# Designing a nanobody against UPF0235 protein HND53_08985

The target is UPF0235 protein HND53_08985, from Pseudomonadota.

Target sequence: MSFYDWQDKNLLLKLHVQPRAKENSIVGIYNDNLKLKIKSPPVENKANKEIASYLAKEFSVTKSNVELISGQLNRDKKFLVKGVNVLPEWFKDLTE

Starting nanobody, numbered sequentially along the chain: EVQLVESGGGLVQAGGSLRLSCVASGITFGLRNVAWYRQPPGNERDWVATIFYSLTFYADSVKGRFTVSRDNAKNTLYLQMNSLEPEDTATYYCWDNSYDIWGQGTLVTVSS

Predicted starting complex, target first:
């Protein structure tokens, strides 16, 4: 139902990814997923690496703390963000 | 040089169990993000389970029936599949996130 789940400081995010965007951005909620536009082409690992880098920056964690959990070949993906101490404003806006 | 080799597939009756293995060479699984996917006949490859450090994650369709684990001493990823259903029939693939490599797959057929 929700686009996110917490386990301690680990945040599981359910994403709906739109590739080939002009810039990376959070669009809002789409079918209970967080809709994310990504600059990368829709090809395999490029989008996933770009998503990981973007989320790491947004949550102020290192890239090694952002991992694709599911959806290697799908636009609907789950990413784990480990060790979250700081929440971006868009996350607070969407969840509070 | 980096290879993943799945094994343990076969024909099993509905309600039965199988344990799949994925042995890595050229890399060490360690605490890395590794996963099982499956491809039913005529369908797309779907996510099954992921292990990352001590955390495990499962597709809703397999929760409570499948268990992912790894044995770092043997550099092996496992998938214990219990209470198998005909809908679990698929080729099962091991995937390593960091290298983005897949094994060749192991076929599981569940008969009614």
């Amino acid at each position: 139902m929700s686009f996110y789940d917490w386990q301690d400081k680990n945040l599981l995010l359910k994403l709906h990814v739109q590739p080939r965007a002009k810039e990376n951005s959070i669009v809002g909620i789409y079918n209970d997923n967080l809709k994310l536009k990504i600059k990368s082409p829709p090809v395999e690992n490029k989008a996933n690496k770009e998503i990981a880098s973007y989320l790491a920056k947004e949550f102020s964690v290192t890239k090694s703390n952002v991992e694709l959990i599911s959806g290697q070949l799908n636009r609907d993906k789950k990413f784990l963000v480990k060790g979250v101490n700081v929440l971006p404003e868009w996350f607070k806006d969407l969840t509070e | 040089e980096v290879q993943l080799v799945e094994s343990g597939g076969g024909l099993v009756q509905a309600g039965g169990s199988l344990r799949l293995s994925c042995v890595a060479s050229g890399i060490t699984f360690g605490l890395r993000n590794v996963a099982w996917y499956r491809q039913p006949p005529g369908n797309e490859r779907d996510w099954v389970a992921t292990i990352f450090y001590s955390l495990t994650f499962y597709a809703d369709s397999v929760k409570g029936r499948f268990t992912v684990s790894r044995d770092n001493a043997k550099n092996t990823l496992y998938l214990q599949m219990n209470s198998l259903e005909p809908e679990d029939t698929a080729t099962y693939y091991c995937w390593d996130n960091s290298y983005d490599i897949w094994g060749q797959g192991t076929l599981v057929t569940v008969s009614s």

None of these nanobodies has been made or assayed, so every structure and outcome is computed rather than measured.

## Design 1: Asn33→Lys

The nanobody's Asn33, in CDR1, hydrogen-bonds to the target's Glu67 and to the backbone of its Leu68. If the Asn33→Lys variant were made, would it lose grip on the target?

Prediction: Yes, its grip would loosen sharply. No reliable pose emerges. Lysine could in principle pair with glutamate, but it is probably too long to reproduce asparagine's close backbone bond.

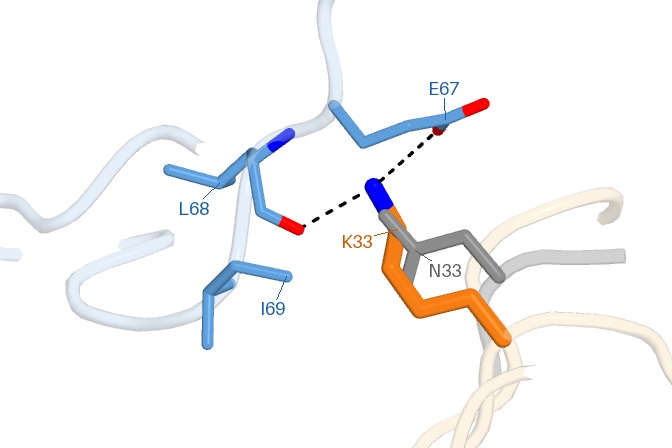
Asn33→Lys beside target Glu67, Leu68 and Ile69, with the old side chain gray, the new one orange and the target's residues blue. Only one of the repeated predictions is pictured each time, with dashes for its possible hydrogen bonds; only those that persist from model to model count as bonds in the text.

## Design 2: Phe52→Leu/Ser54→Thr

In CDR2, Phe52 rests against the target's Glu67, Leu80 and Lys82, while Ser54 has no lasting contact. Does Phe52→Leu/Ser54→Thr hold the target more firmly than the starting sequence does?

Prediction: Yes, more firmly, and this becomes the parent sequence. Leu52 touches only Glu67, Thr54 stays out of the interface, and the nanobody's Asn97 loses its hydrogen bond to Glu67. These thinner contacts do not explain the gain, and neither substitution can be credited alone.

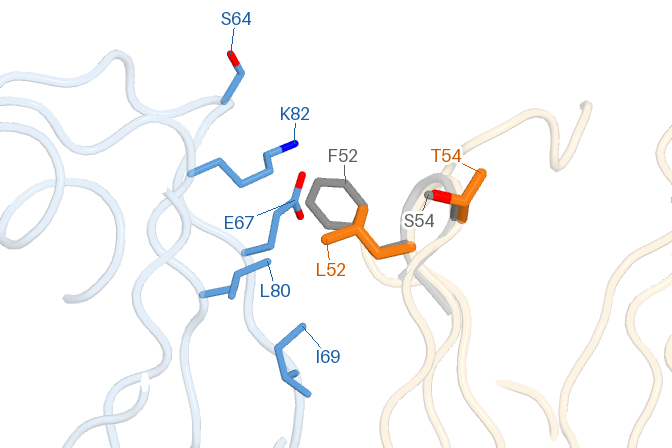
Phe52→Leu/Ser54→Thr with target Glu67, Leu80 and Lys82.

## Design 3: Leu55→Glu/Phe57→Met

Also in CDR2, Leu55 grazes the target's Gln7, Asn10 and Leu80, and Phe57 lies on its Ile69 and Leu80. What does Leu55→Glu/Phe57→Met do to recognition of the target?

Prediction: Recognition suffers badly, and the model cannot place the nanobody with confidence. Removing a broad ring from a hydrophobic patch and bringing a charge alongside it could each do harm.

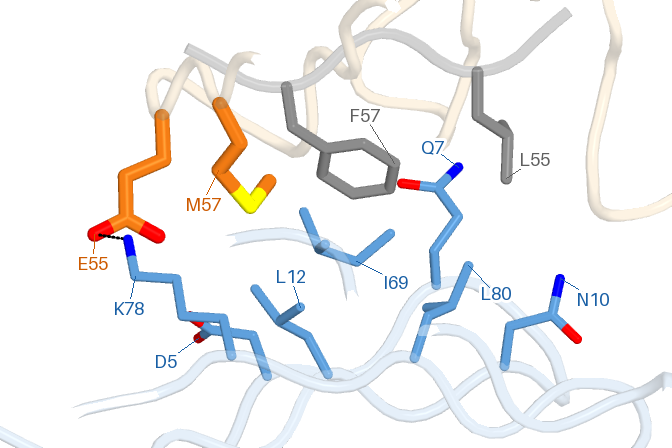
Leu55→Glu/Phe57→Met with target Gln7, Asn10, Ile69 and Leu80.

## Design 4: Asn33→Gln

Glutamine keeps the amide with which Asn33 bonds to the target's Glu67 and Leu68 backbone, but adds a methylene. Would the Asn33→Gln variant lose its grip?

Prediction: Yes, its grip would be much looser, with no dependable pose. Hydrogen bonds are sensitive to distance and angle, so the same amide on a longer arm probably misses its partners.

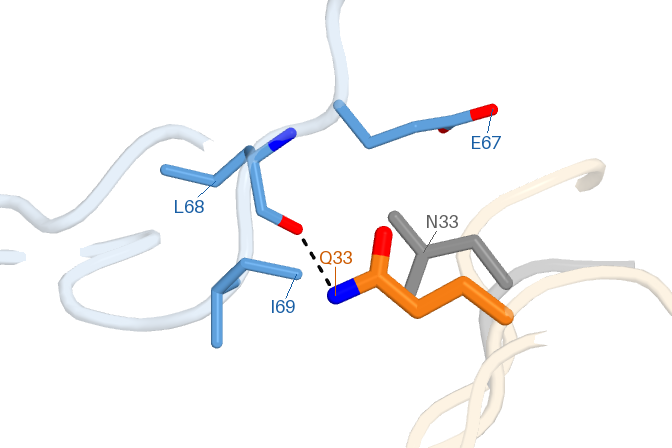
Asn33→Gln beside target Glu67, Leu68 and Ile69.

## Design 5: Leu52→Ile/Asn97→Leu

Leu52 sits against the target's Glu67, and Asn97, in CDR3, only brushes Glu67 and Leu68. Is the target bound more firmly with Leu52→Ile/Asn97→Leu than with the parent sequence?

Prediction: No, far less firmly, and the binding geometry becomes uncertain. Isoleucine branches closer to the backbone and may fit poorly, or Leu97 may be unsuited to the acidic neighborhood. The pair does not separate these possibilities.

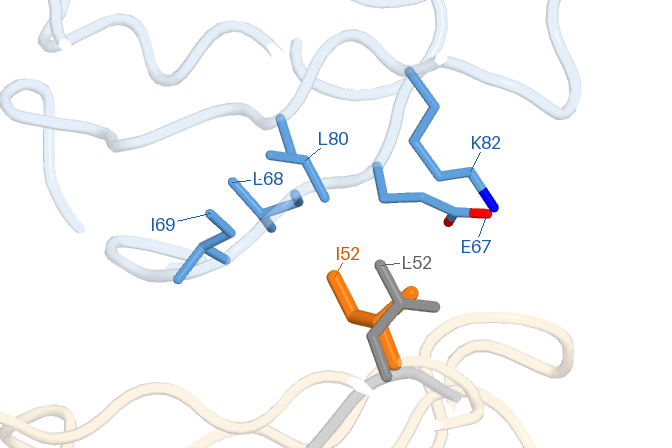
Leu52→Ile, one of the two substitutions, with target Glu67, Leu80 and Lys82.

## Design 6: Leu52→Met/Asp100→Arg

Leu52 meets the target's Glu67, while Asp100, in CDR3, hydrogen-bonds to its Asn45 and Gln72. How does Leu52→Met/Asp100→Arg affect recognition?

Prediction: Recognition suffers greatly. Met52 reaches the target's Leu80 and Lys82 as well as Glu67, and the nanobody's Phe57 gains contact with Gln7. However, Arg100 merely leans on Asn45, without those hydrogen bonds, and comes near the target's positively charged Lys49. The nanobody's Trp102 also loses contact with Gln72. Lost bonds and charge repulsion plausibly outweigh the added packing, though methionine may share the blame.

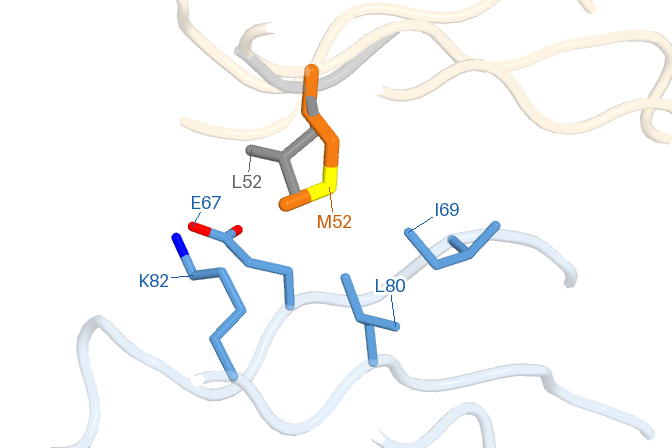
Leu52→Met, one of the two substitutions, with target Glu67, Leu80 and Lys82.

## Design 7: Asn33→Arg/Leu52→Tyr

Both Asn33 and Leu52 contact the target's Glu67, and Asn33 also bonds to the Leu68 backbone. Would Asn33→Arg/Leu52→Tyr loosen the nanobody's hold?

Prediction: Yes, drastically, and no convincing complex forms. The starting sequence accommodates a ring at position 52, whereas lysine and glutamine both fare poorly at 33. That makes the long arginine the likelier culprit, without clearing tyrosine.

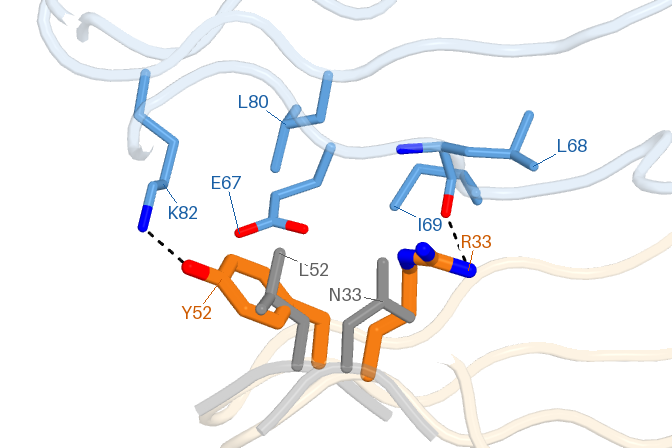
Asn33→Arg/Leu52→Tyr with target Glu67, Leu68, Leu80 and Lys82.

## Design 8: Asn33→Ile

Isoleucine is nonpolar and close in size to Asn33, the hydrogen-bond partner of the target's Glu67 and Leu68 backbone. Does Asn33→Ile bind more firmly than the parent sequence?

Prediction: No, much less firmly. Ile33 lies against Glu67, but its side chain cannot form hydrogen bonds. Together with the lysine and glutamine results, this suggests that the position needs both short reach and suitable polar groups.

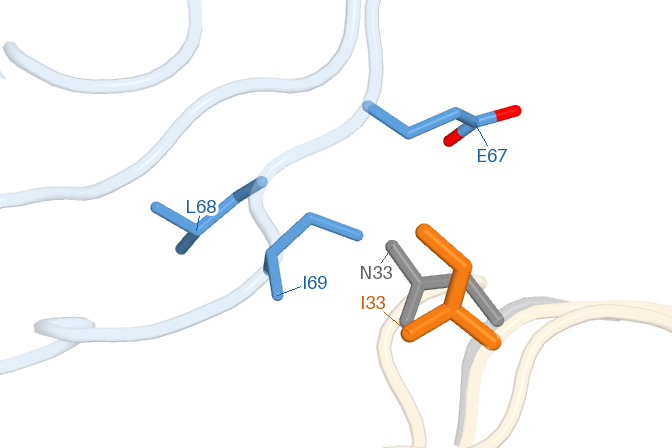
Asn33→Ile beside target Glu67, Leu68 and Ile69.

## Design 9: Asn97→Tyr/Asp100→Asn

Asn97 lightly touches the target's Glu67 and Leu68, and Asp100 hydrogen-bonds to its Asn45 and Gln72. What is the effect of Asn97→Tyr/Asp100→Asn on recognition?

Prediction: Recognition looks essentially the same, so the parent sequence stays. Tyr97 settles against Glu67 and Leu68. Asn100 keeps the Gln72 bond but now only rests on Asn45. Both changes may be neutral, or their effects may cancel.

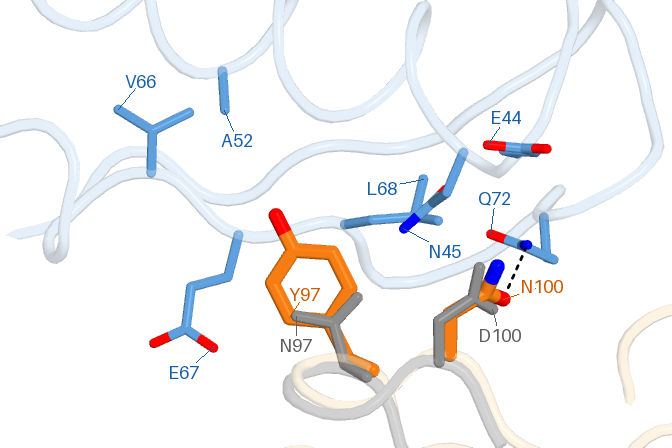
Asn97→Tyr/Asp100→Asn with target Asn45, Glu67, Leu68 and Gln72.

## Design 10: Thr50→Ala/Phe57→Leu

Thr50, in CDR2, touches the target's Ile69 and hydrogen-bonds to its backbone, while Phe57 covers Ile69 and Leu80. If Thr50→Ala/Phe57→Leu were made, would it lose grip?

Prediction: Yes, its grip would weaken severely, leaving no trustworthy pose. Alanine lacks threonine's hydroxyl, and leucine offers less surface than phenylalanine. Both probably erode the hold on Ile69, in unknown proportions.

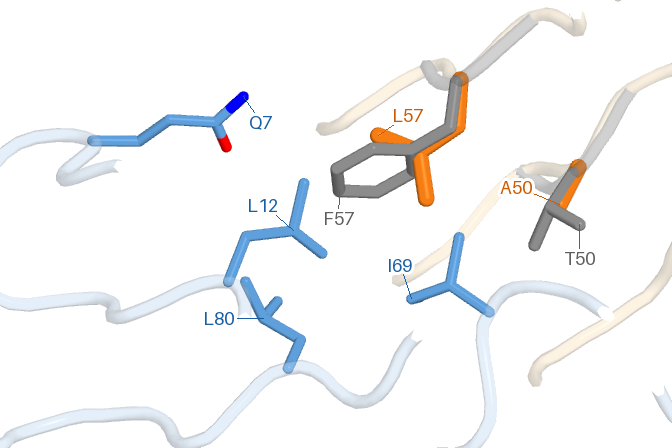
Thr50→Ala/Phe57→Leu, superimposed on the parent's pose, with target Leu12, Ile69 and Leu80.

## Design 11: Phe57→Ala

Here the Phe57 ring, which lies across the target's Ile69 and Leu80, is cut back to a methyl group. Does Phe57→Ala leave the target more firmly bound?

Prediction: No, far less firmly, and the model finds no secure placement. This single substitution shows that Phe57 matters in its own right, probably because its ring shields those hydrophobic side chains from water.

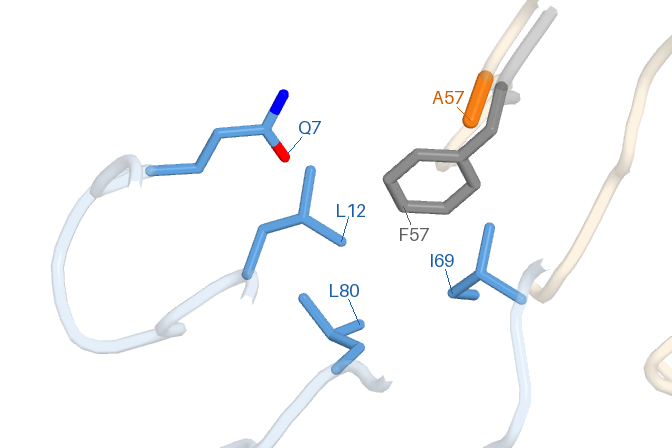
Phe57→Ala with target Leu12, Ile69 and Leu80.

## Design 12: Leu52→Glu/Leu55→His

Leu52 contacts the target's Glu67, and Leu55 skims its Gln7, Asn10 and Leu80. How well does the nanobody recognize the target after Leu52→Glu/Leu55→His?

Prediction: Recognition is much poorer, with no well-defined pose. Glu52 would put a negative charge next to Glu67, so repulsion is a reasonable inference. The contribution of His55 remains unknown.

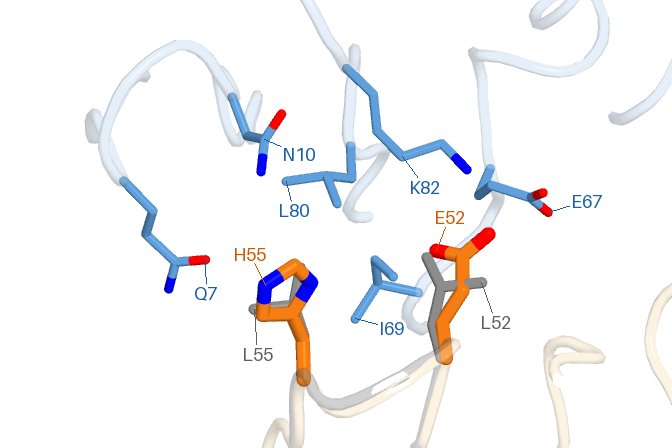
Leu52→Glu/Leu55→His, superimposed on the parent's pose, with target Gln7, Asn10, Glu67 and Leu80.

## Design 13: Val34→Met/Asp100→Asn

Val34, in CDR1, makes no consistent contact with the target, whereas Asp100 bonds to the target's Asn45 and Gln72. Would Val34→Met/Asp100→Asn lose grip?

Prediction: No, its grip would tighten, and both substitutions enter the parent sequence. Asn100 retains the Gln72 bond and rests on Asn45, while Met34 stays clear of the target. Methionine might improve the nanobody's own packing, or losing the charge might help near the target's Glu44. The contacts do not settle it, and Asp100→Asn brings no net gain when paired with Asn97→Tyr.

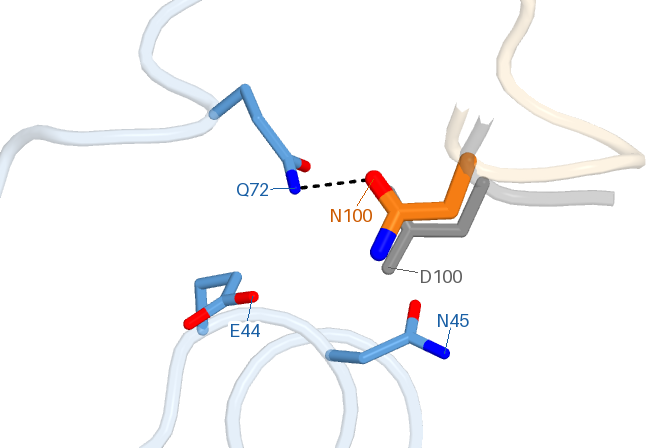
Asp100→Asn, one of the two substitutions, with target Glu44, Asn45 and Gln72.

## Design 14: Tyr53→Asn

Tyr53, in CDR2, makes only glancing contact with the target's Lys82. Does Tyr53→Asn hold the target more firmly than the updated parent sequence?

Prediction: Yes, more firmly, and Asn53 is carried forward. It has no persistent target contact, so the interface offers no direct explanation. The smaller residue may simply suit the loop's shape better.

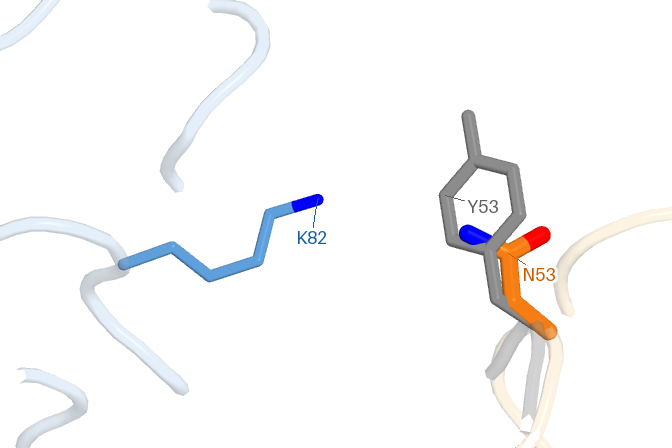
Tyr53→Asn near target Lys82.

## Design 15: Leu52→Gly

Leu52 still leans on the target's Glu67, and glycine removes its side chain entirely. What does Leu52→Gly do to recognition?

Prediction: Recognition suffers heavily, and the pose becomes unreliable. Glycine gives up the packing and frees the backbone, which may unsettle CDR2. Even a residue with modest contacts can evidently matter.

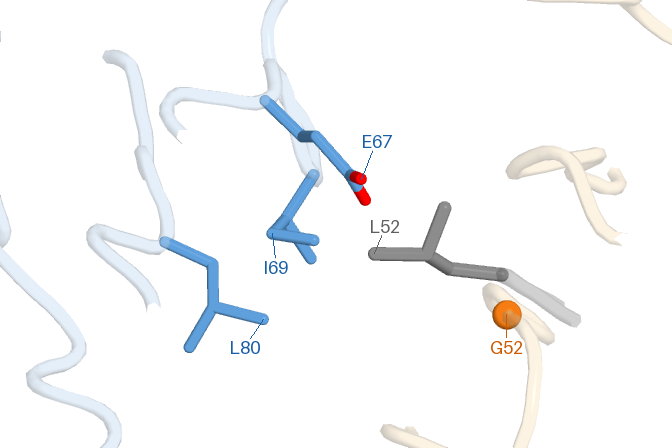
Leu52→Gly with target Glu67, Ile69 and Leu80.

## Design 16: Arg32→Asn/Phe57→Ser

Arg32, in CDR1, forms a salt bridge with the target's Glu67, although it also lies near the like-charged Lys82. Phe57 now covers the target's Leu12, Ile69 and Leu80. Would Arg32→Asn/Phe57→Ser loosen the grip?

Prediction: Yes, by a wide margin, and no credible pose remains. Given the alanine result, losing the ring could account for this alone, so the salt bridge's value is unresolved.

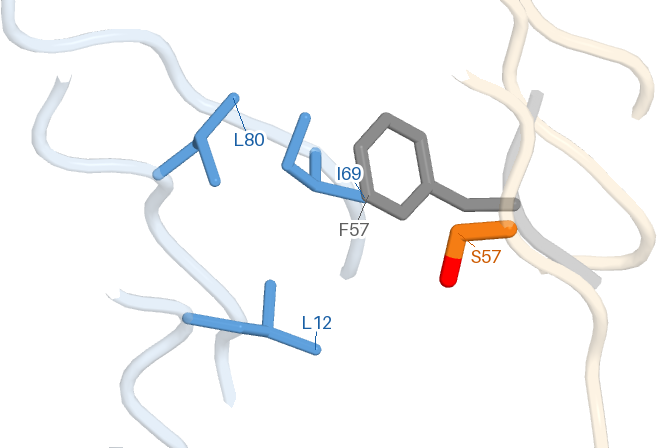
Phe57→Ser, one of the two substitutions, with target Leu12, Ile69 and Leu80.

## Design 17: Asn33→Asp/Asn97→Val

In the current parent sequence, Asn33 bonds only to the backbone of the target's Leu68, and Asn97 grazes Glu67 and Leu68. Does Asn33→Asp/Asn97→Val bind the target more firmly?

Prediction: No, far less firmly, and the nanobody's placement is uncertain. Aspartate matches asparagine's size, but loses its side-chain hydrogen-bond donor and brings negative charge toward Glu67. That is a plausible cause, though Val97 may contribute.

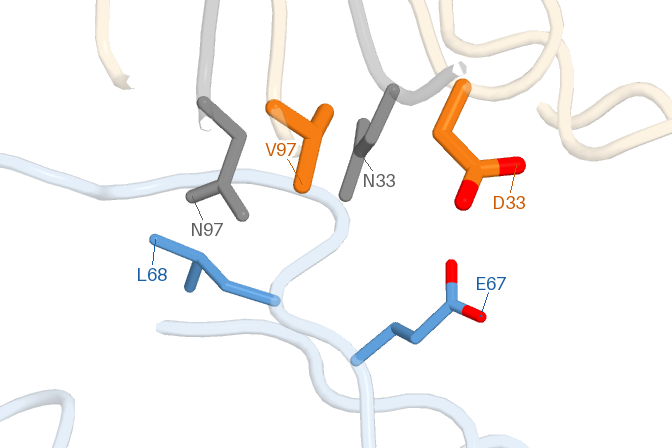
Asn33→Asp/Asn97→Val with target Glu67 and Leu68.

## The resulting nanobody

The best overall is design 14, carrying Val34→Met/Phe52→Leu/Tyr53→Asn/Ser54→Thr/Asp100→Asn. It is predicted to bind far better than the starting nanobody, with a confidently modelled interface.

Final sequence: EVQLVESGGGLVQAGGSLRLSCVASGITFGLRNMAWYRQPPGNERDWVATILNTLTFYADSVKGRFTVSRDNAKNTLYLQMNSLEPEDTATYYCWDNSYNIWGQGTLVTVSS

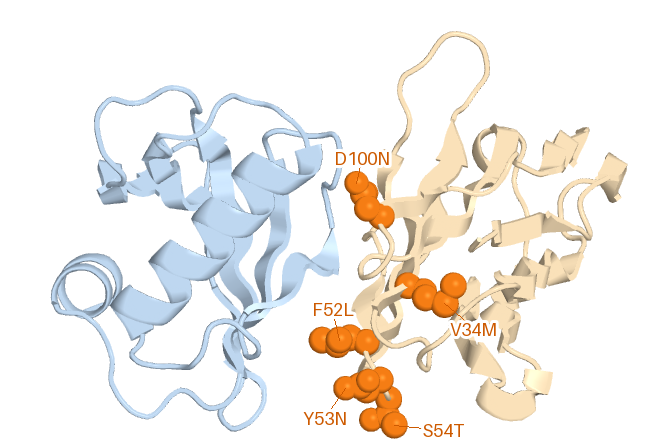
The whole final complex, with the target pale blue, the nanobody pale orange and the side chains that differ from the start as orange spheres.

## What this target wants from a binder

The predictions favor a binder that hydrogen-bonds to the backbone of the target's strand around Leu68 and Ile69 and covers the hydrophobic patch beside it. On the nanobody, that means a short, neutral amide at Asn33, a hydroxyl at Thr50 and a broad aromatic ring at Phe57, over the target's Leu12, Ile69 and Leu80. The evidence is clearest for Asn33 and Phe57, since Thr50 changes only in a pair.

Beside the target's Glu67, the favored arrangement has leucine at nanobody position 52 and a salt bridge from Arg32, whose separate value is untested. At position 100, a short polar residue maintains the bond to the target's Gln72. The predicted gains involve peripheral positions and modest contacts, and only Tyr53→Asn earns individual credit.

The framework also carries much of the modelled interface, although it is never varied. Its Trp47 bonds to the target's Ile69 backbone, and Tyr37 to the backbone of Gly71 and Gln72. The nanobody's Arg45 and Trp102, with Trp95 from CDR3, press against the target's loop at Gln72 and Leu73.

The predictions argue against longer or nonpolar side chains at nanobody position 33, glycine at 52 and loss of the ring at 57. With less certainty, because these come from paired substitutions, they also disfavor negative charge facing the target's Glu67 and positive charge near its Lys49.